Single swaps in a minibinder against a YjgF family protein

The target was a putative translation initiation inhibitor of the YjgF family, from Pseudomonadota.

Target sequence: MYLAGQIAEDTDQDITGQTREVLGHIDCLLKEANSNKAHLLSVQIYISDMIHFPGMNAVWDSWVAEDNTPPRATVEAKLANPACLVEIVVIAAQRS

Starting binder sequence: QPRVIPDNLSKAEQVRYAIESRVRKVEGDPELHRIFTRLAREIRGAGNEEIARRLREFIRENAELLSPAIVRDLRIYIASLAN

Modelled complex:
């Protein structure tokens, strides 16, 4: 199951806030698809600038499932909206 | 620099990477470039607590030069090193 790339709606937040919002979107979408973060297969993270990596990663580390650390790649990339600091694309297994 | 960032970086390495990126981003501002270049050198090889201490000193020493956005980023780094 592929989810469209997730970004924060409130781009006035700093990297910590935007990352929390994005992961919340992912939690909701996984639940709707009868899945959860313990079933993540692949994660691609785009950050607008390496300056944001420590903050993004701190939030990610607190969120990731204890019993599943999915393969993850992080890339610095220009995002469509300059105020957008992070975008996350996930692939997950469905429980059904 | 590689487009893919290694996912096994220690917290100290992550912060050093971020500060090095800041040095490049401020190349057009001689005063900021000098202070961030010095900071990058001072934290090379340092552990979590030493980096956090130096970052707090850096914010105090350069309050007149640092924008609120930069200070916010630096404080996020300090917090990340505490975990």
């Amino acid at each position: 199951m592929y989810l469209a790339g997730q970004i924060a709606e409130d781009t006035d937040q700093d990297i910590t806030g935007q990352t929390r919002e994005v992961l919340g979107h992912i939690d909701c979408l996984l639940k709707e698809a009868n899945s959860n973060k313990a079933h993540l297969l692949s994660v691609q993270i785009y950050i607008s600038d390496m300056i944001h990596f420590p903050g993004m990663n701190a939030v990610w580390d607190s969120w990731v499932a204890e019993d599943n650390t999915p393969p993850r790649a992080t890339v610095e990339a220009k995002l469509a909206n300059p105020a957008c600091l992070v975008e996350i694309v996930v692939i997950a297994a469905q429980r059904s | 620099q590689p487009r893919v960032i290694p996912d096994n970086l220690s917290k100290a390495e992550q912060v050093r990477y971020a500060i090095e990126s800041r040095v490049r981003k401020v190349e057009g501002d001689p005063e900021l470039h000098r202070i961030f270049t010095r900071l990058a050198r001072e934290i090379r090889g340092a552990g979590n607590e030493e980096i956090a201490r130096r970052l707090r000193e850096f914010i105090r020493e350069n309050a007149e030069l640092l924008s609120p956005a930069i200070v916010r980023d630096l404080r996020i780094y300090i917090a990340s090193l505490a975990n």

All structures and binding outcomes described here were computed, and none was tested by experiment.

The A18G swap likely made the binder much looser than the starting design, which served as the first template. In helix 1, the binder's Ala18 had packed against target Ile51 and Pro54, whereas the mutant could not be placed reliably on the target. Glycine probably cost both a nonpolar contact and some helix stability.

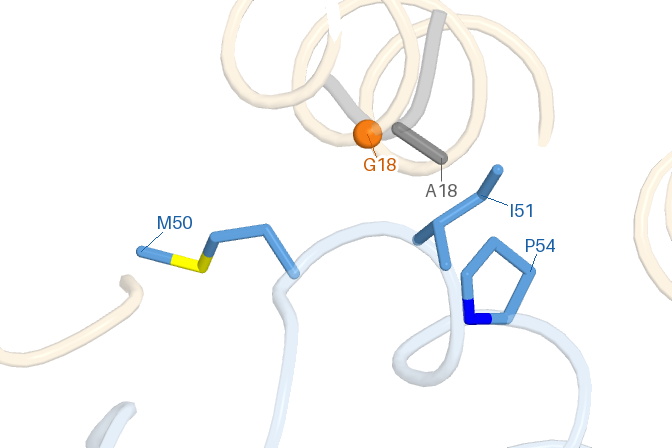
A18G near target Met50, Ile51 and Pro54, with the old side chain in gray, the new one in orange and target residues in blue. Here and below, any dashes link polar atoms that lie close in one sampled model; the text goes by what most predictions agree on, which may be fewer bonds.

After L9I, the binder was predicted to hold the target about as tightly as the template did. Its loop residue Leu9 had only grazed target Phe53. Isoleucine packed against that ring, and binder Lys25 gained contact with target Ile51, but neither brought a net benefit. Leu9 was retained.

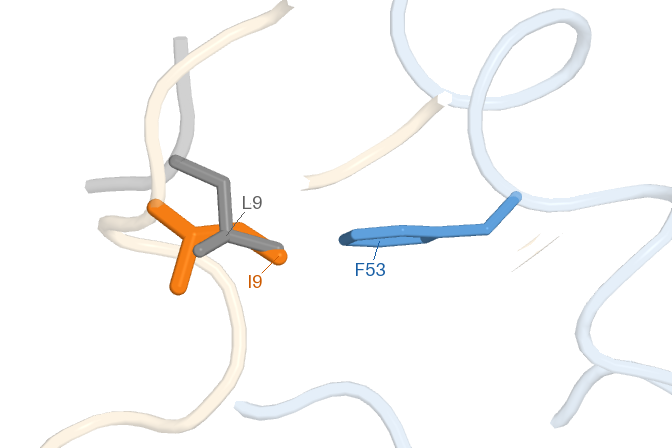
L9I near target Phe53.

The expected effect of Q14N on affinity was strongly detrimental. The binder's Gln14, in helix 1, had lain against target Phe53, Pro54 and Asn57 and hydrogen-bonded to Asn57. Asparagine kept the first two contacts but lost Asn57, presumably because its amide sat on a shorter side chain.

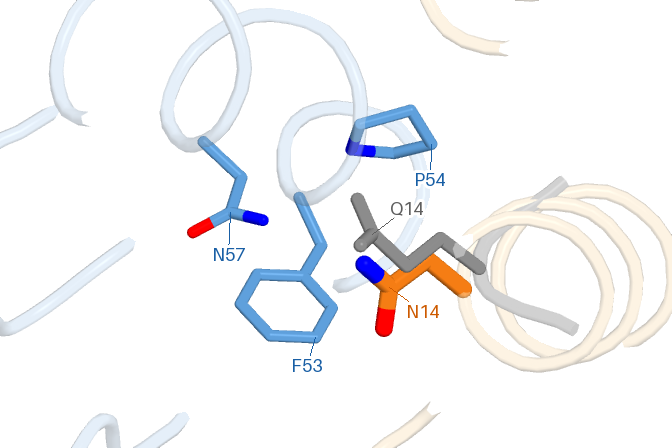
Q14N near target Phe53, Pro54 and Asn57.

L9S was a predicted downgrade to binding. Serine, like leucine, only brushed target Phe53, and binder Lys25 again picked up target Ile51, so the contacts did not explain the loss. Since isoleucine was tolerated, the loop may need a sizeable nonpolar residue here to keep its shape.

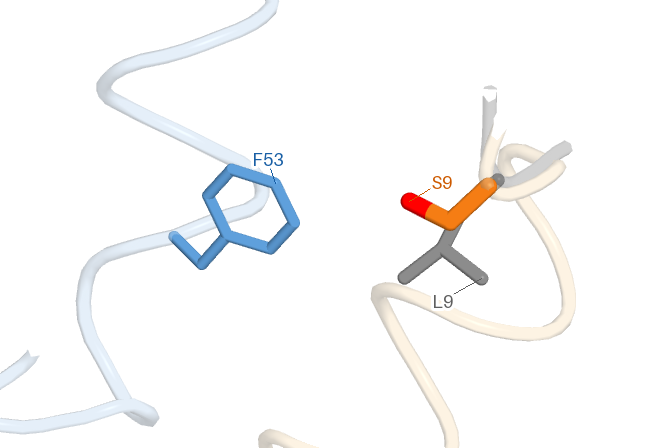
L9S near target Phe53.

Predicted affinity for the I76Q mutant went down. In helix 4, the binder's Ile76 had rested against target Asp14, while glutamine formed hydrogen bonds to target Asp14 and Thr16. These bonds may not have repaid the loss of nonpolar packing and the cost of stripping water from polar groups.

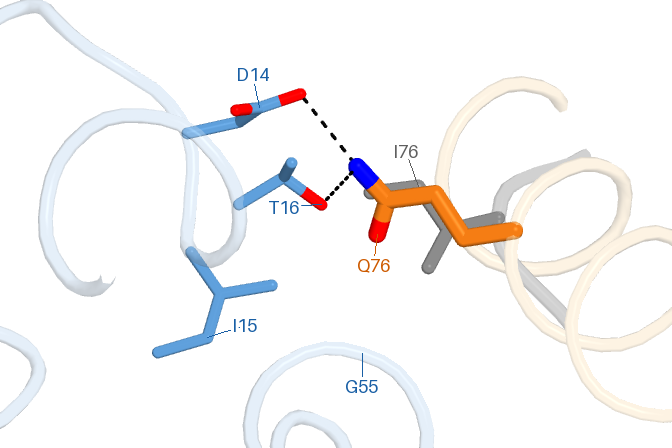
I76Q near target Asp14, Ile15, Thr16 and Gly55.

Y77K likely left the binder far looser than the template. The binder's Tyr77, in helix 4, had covered target Ile51 and Pro54 and hydrogen-bonded to the Ile51 backbone. With lysine, no dependable binding arrangement emerged. A flexible, charged chain was probably a poor substitute for a ring on this nonpolar patch.

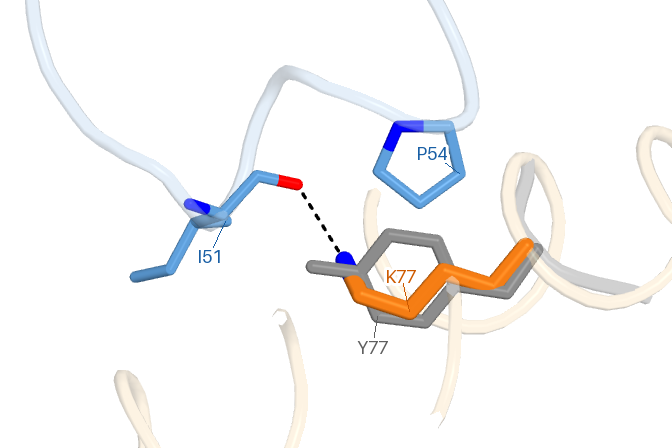
Y77K near target Ile51 and Pro54.

After Y77W, the binder was predicted to grip the target more tightly than the template did. Tryptophan preserved the hydrogen bond to the target's Ile51 backbone and the packing on Ile51 and Pro54. Binder Ile76 and Ser80 gained contacts with target Ile15 and Pro54, respectively, while binder Ser21 lost target Met50. The larger ring, still able to donate a hydrogen bond, may have seated helix 4 better. This mutant became the template.

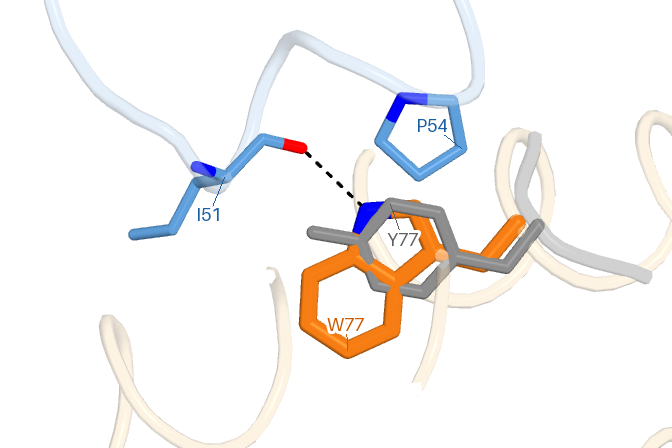
Y77W near target Ile51 and Pro54.

The computed effect of A18G on the Trp77 template was detrimental. This time the complex could be modelled, but glycine only skimmed target Met50 and Ile51, where alanine had packed on Ile51 and Pro54. The methyl group again appeared to fill useful space, and Ala18 stayed.

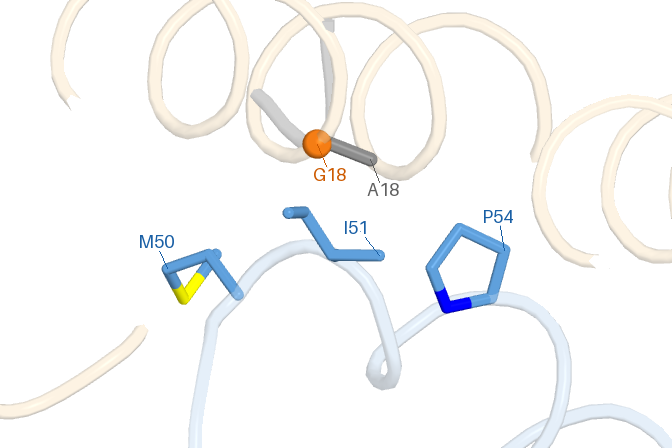
A18G near target Met50, Ile51 and Pro54.

R3K was modelled as a neutral swap for binding. In the binder's N-terminal loop, arginine and lysine alike made only glancing contact with the target strand at Thr74, Val75 and Glu76. The swap conserved the positive charge and seemingly had little to disturb. Arg3 was kept.

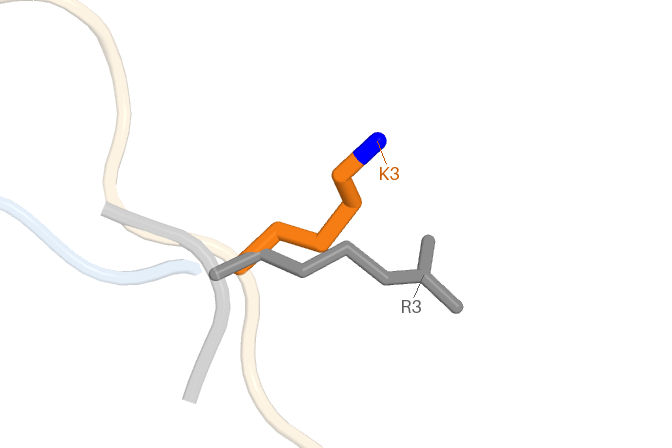
R3K, with no target residue close enough to be drawn.

Predicted affinity for the S80Y mutant went up. The binder's Ser80, in helix 4, had touched only target Pro54. Tyrosine extended along the target helix, packing on Pro54, Asn57 and Ala58 and hydrogen-bonding to Asp61, while binder Ile76 shifted from target Ile15 to Thr16. The ring and its hydroxyl apparently engaged surface beyond the reach of serine. The Y77W/S80Y mutant became the template.

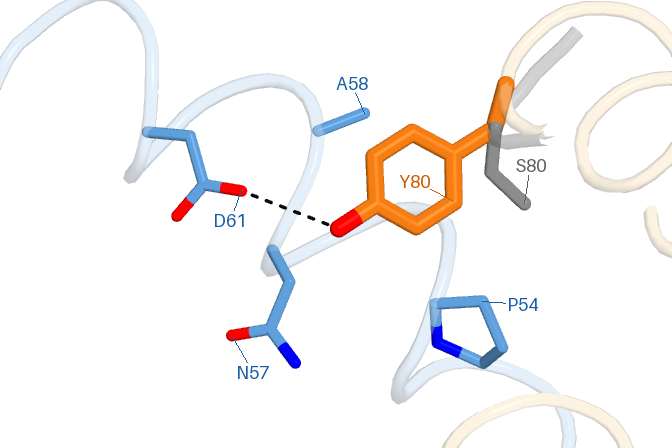
S80Y near target Pro54, Asn57, Ala58 and Asp61.

R22Q likely made the binder neither tighter nor looser. In this template, the binder's Arg22 in helix 1 formed a salt bridge with target Asp49, whereas glutamine leaned on target Ile51. The new packing may have offset the lost bridge, or the bridge may have contributed little. Arg22 remained.

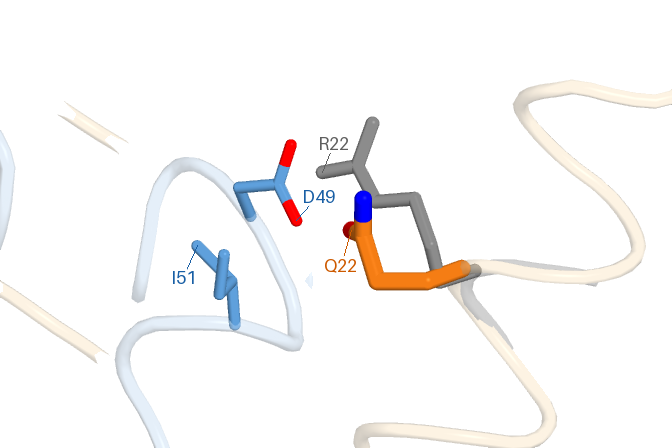
R22Q near target Asp49 and Ile51.

After Y80E, the binder was expected to hold the target far more loosely than the template did. Glutamate retained only target Ala58, giving up the packing on Pro54 and Asn57 and the hydrogen bond to Asp61. Binder Pro2 also lost target Val75. Besides removing the ring, the swap put a negative charge near Asp61, which probably repelled it.

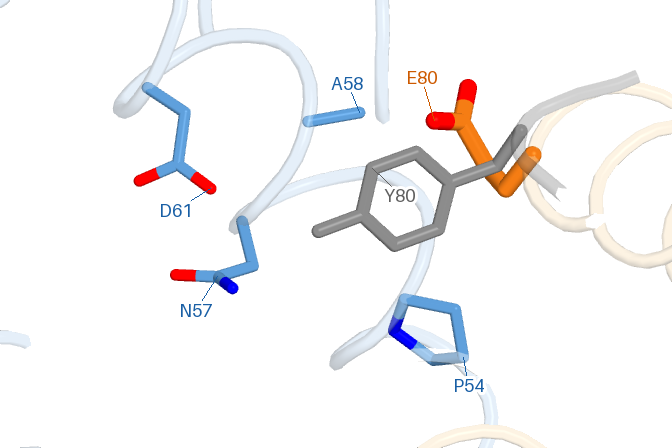
Y80E near target Pro54, Asn57, Ala58 and Asp61.

The predicted effect of D73K on affinity was severely detrimental. The binder's Asp73, in helix 4, had packed against target Ile51 and hydrogen-bonded to target His52, and the lysine mutant yielded no trustworthy model of the complex. A long, positive side chain was plausibly unable to replace a compact hydrogen-bond acceptor there.

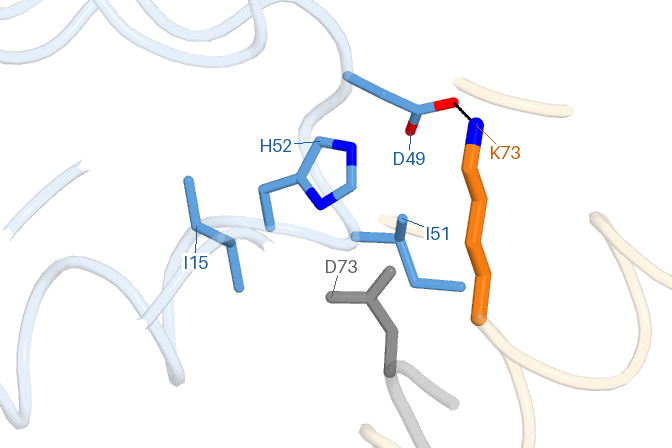
D73K near target Ile15, Asp49, Ile51 and His52.

A18L was computed to be a large downgrade to binding. The binder's Ala18 had sat against target Pro54, and with leucine the binder's position on the target became uncertain. Together with the glycine mutants, this suggested a snug space that suited a methyl group but had no room for a branched chain.

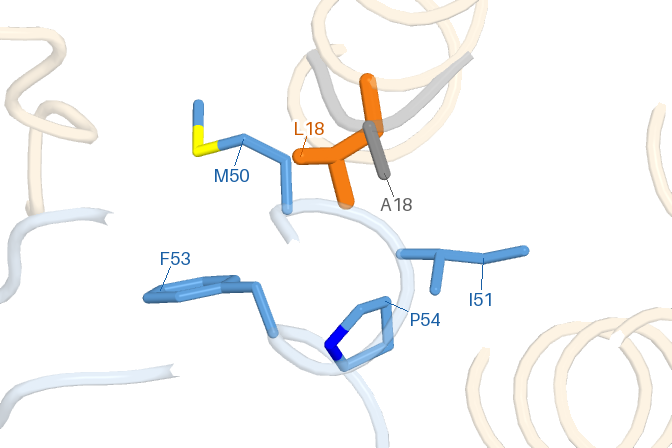
A18L near target Met50, Ile51, Phe53 and Pro54.

Predicted affinity for the Q14D mutant fell. Aspartate kept the packing on target Phe53 and Pro54 and a hydrogen bond to Asn57, but no longer packed against Asn57. Both shorter replacements had thus fared poorly, suggesting that the length of glutamine mattered beyond the hydrogen bond alone.

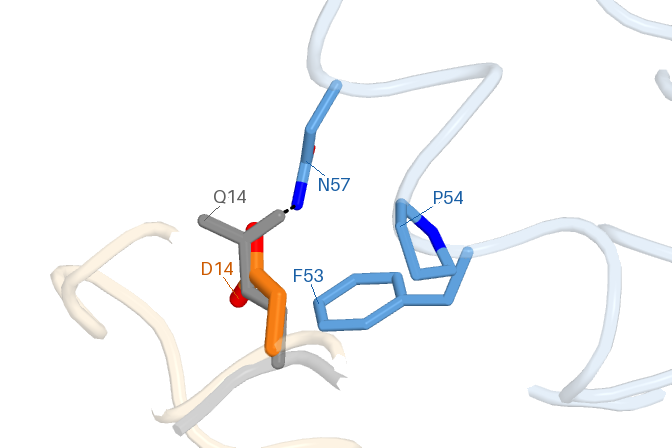
Q14D near target Phe53, Pro54 and Asn57.

I5F likely loosened binding relative to the template. The binder's loop residue Ile5 had nestled against target Met50, Phe53 and Thr74, with a backbone-to-backbone hydrogen bond to Thr74. Phenylalanine kept that bond and the Met50 and Phe53 contacts but exchanged packing on Thr74 for Val75, and binder Leu9 settled against target Phe53. The contacts gave no clear cause, although the ring may have fitted less well.

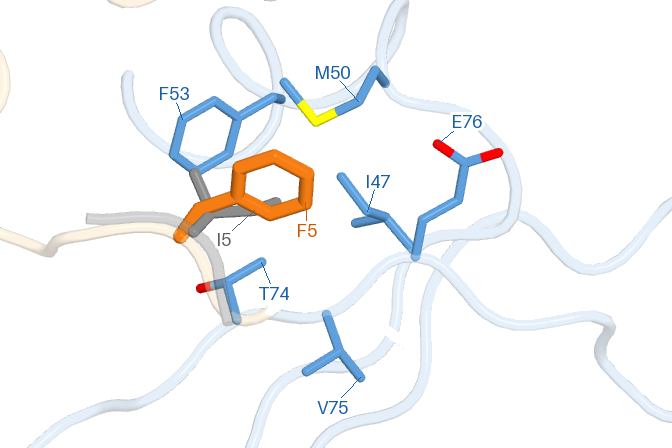
I5F near target Ile47, Met50, Phe53, Thr74, Val75 and Glu76.

The best design overall was Y77W/S80Y. It was predicted to bind far better than the starting design, and its interface was modelled with confidence.

Final binder sequence: QPRVIPDNLSKAEQVRYAIESRVRKVEGDPELHRIFTRLAREIRGAGNEEIARRLREFIRENAELLSPAIVRDLRIWIAYLAN

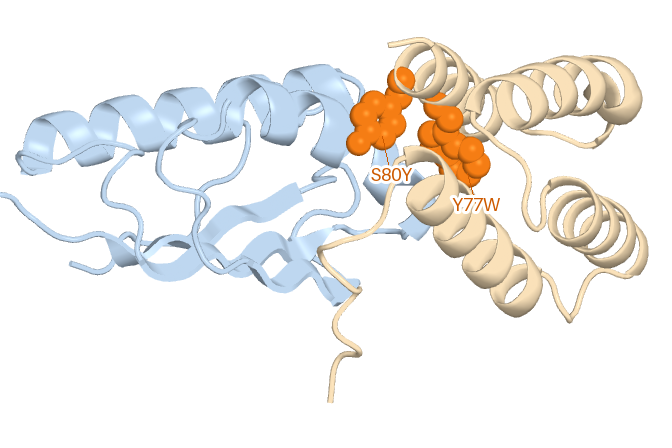
The final complex, with the target in pale blue, the binder in pale orange and the side chains that differ from the start as orange spheres.

The predictions favored a binder that covered the target's helical patch at Met50, Ile51, Phe53 and Pro54 with well-fitted side chains. On binder helix 4, they favored aromatic hydrogen-bond donors: Trp77 over target Ile51 and Pro54, and Tyr80 reaching to target Asp61. Beside these, they preferred binder Asp73 facing target His52 and a nonpolar Ile76. On helix 1, they favored the small Ala18 against target Pro54 and the long, neutral Gln14 against target Asn57. In the binder's loop, they preferred Ile5, backbone-paired with target Thr74, and leucine or isoleucine at position 9.

Binder positions 3 and 22 tolerated the swaps tried. The predictions disfavored lysine at 73 or 77, glutamate at 80, glycine or leucine at 18, shorter side chains at 14, polar replacements at 9 or 76, and phenylalanine at 5.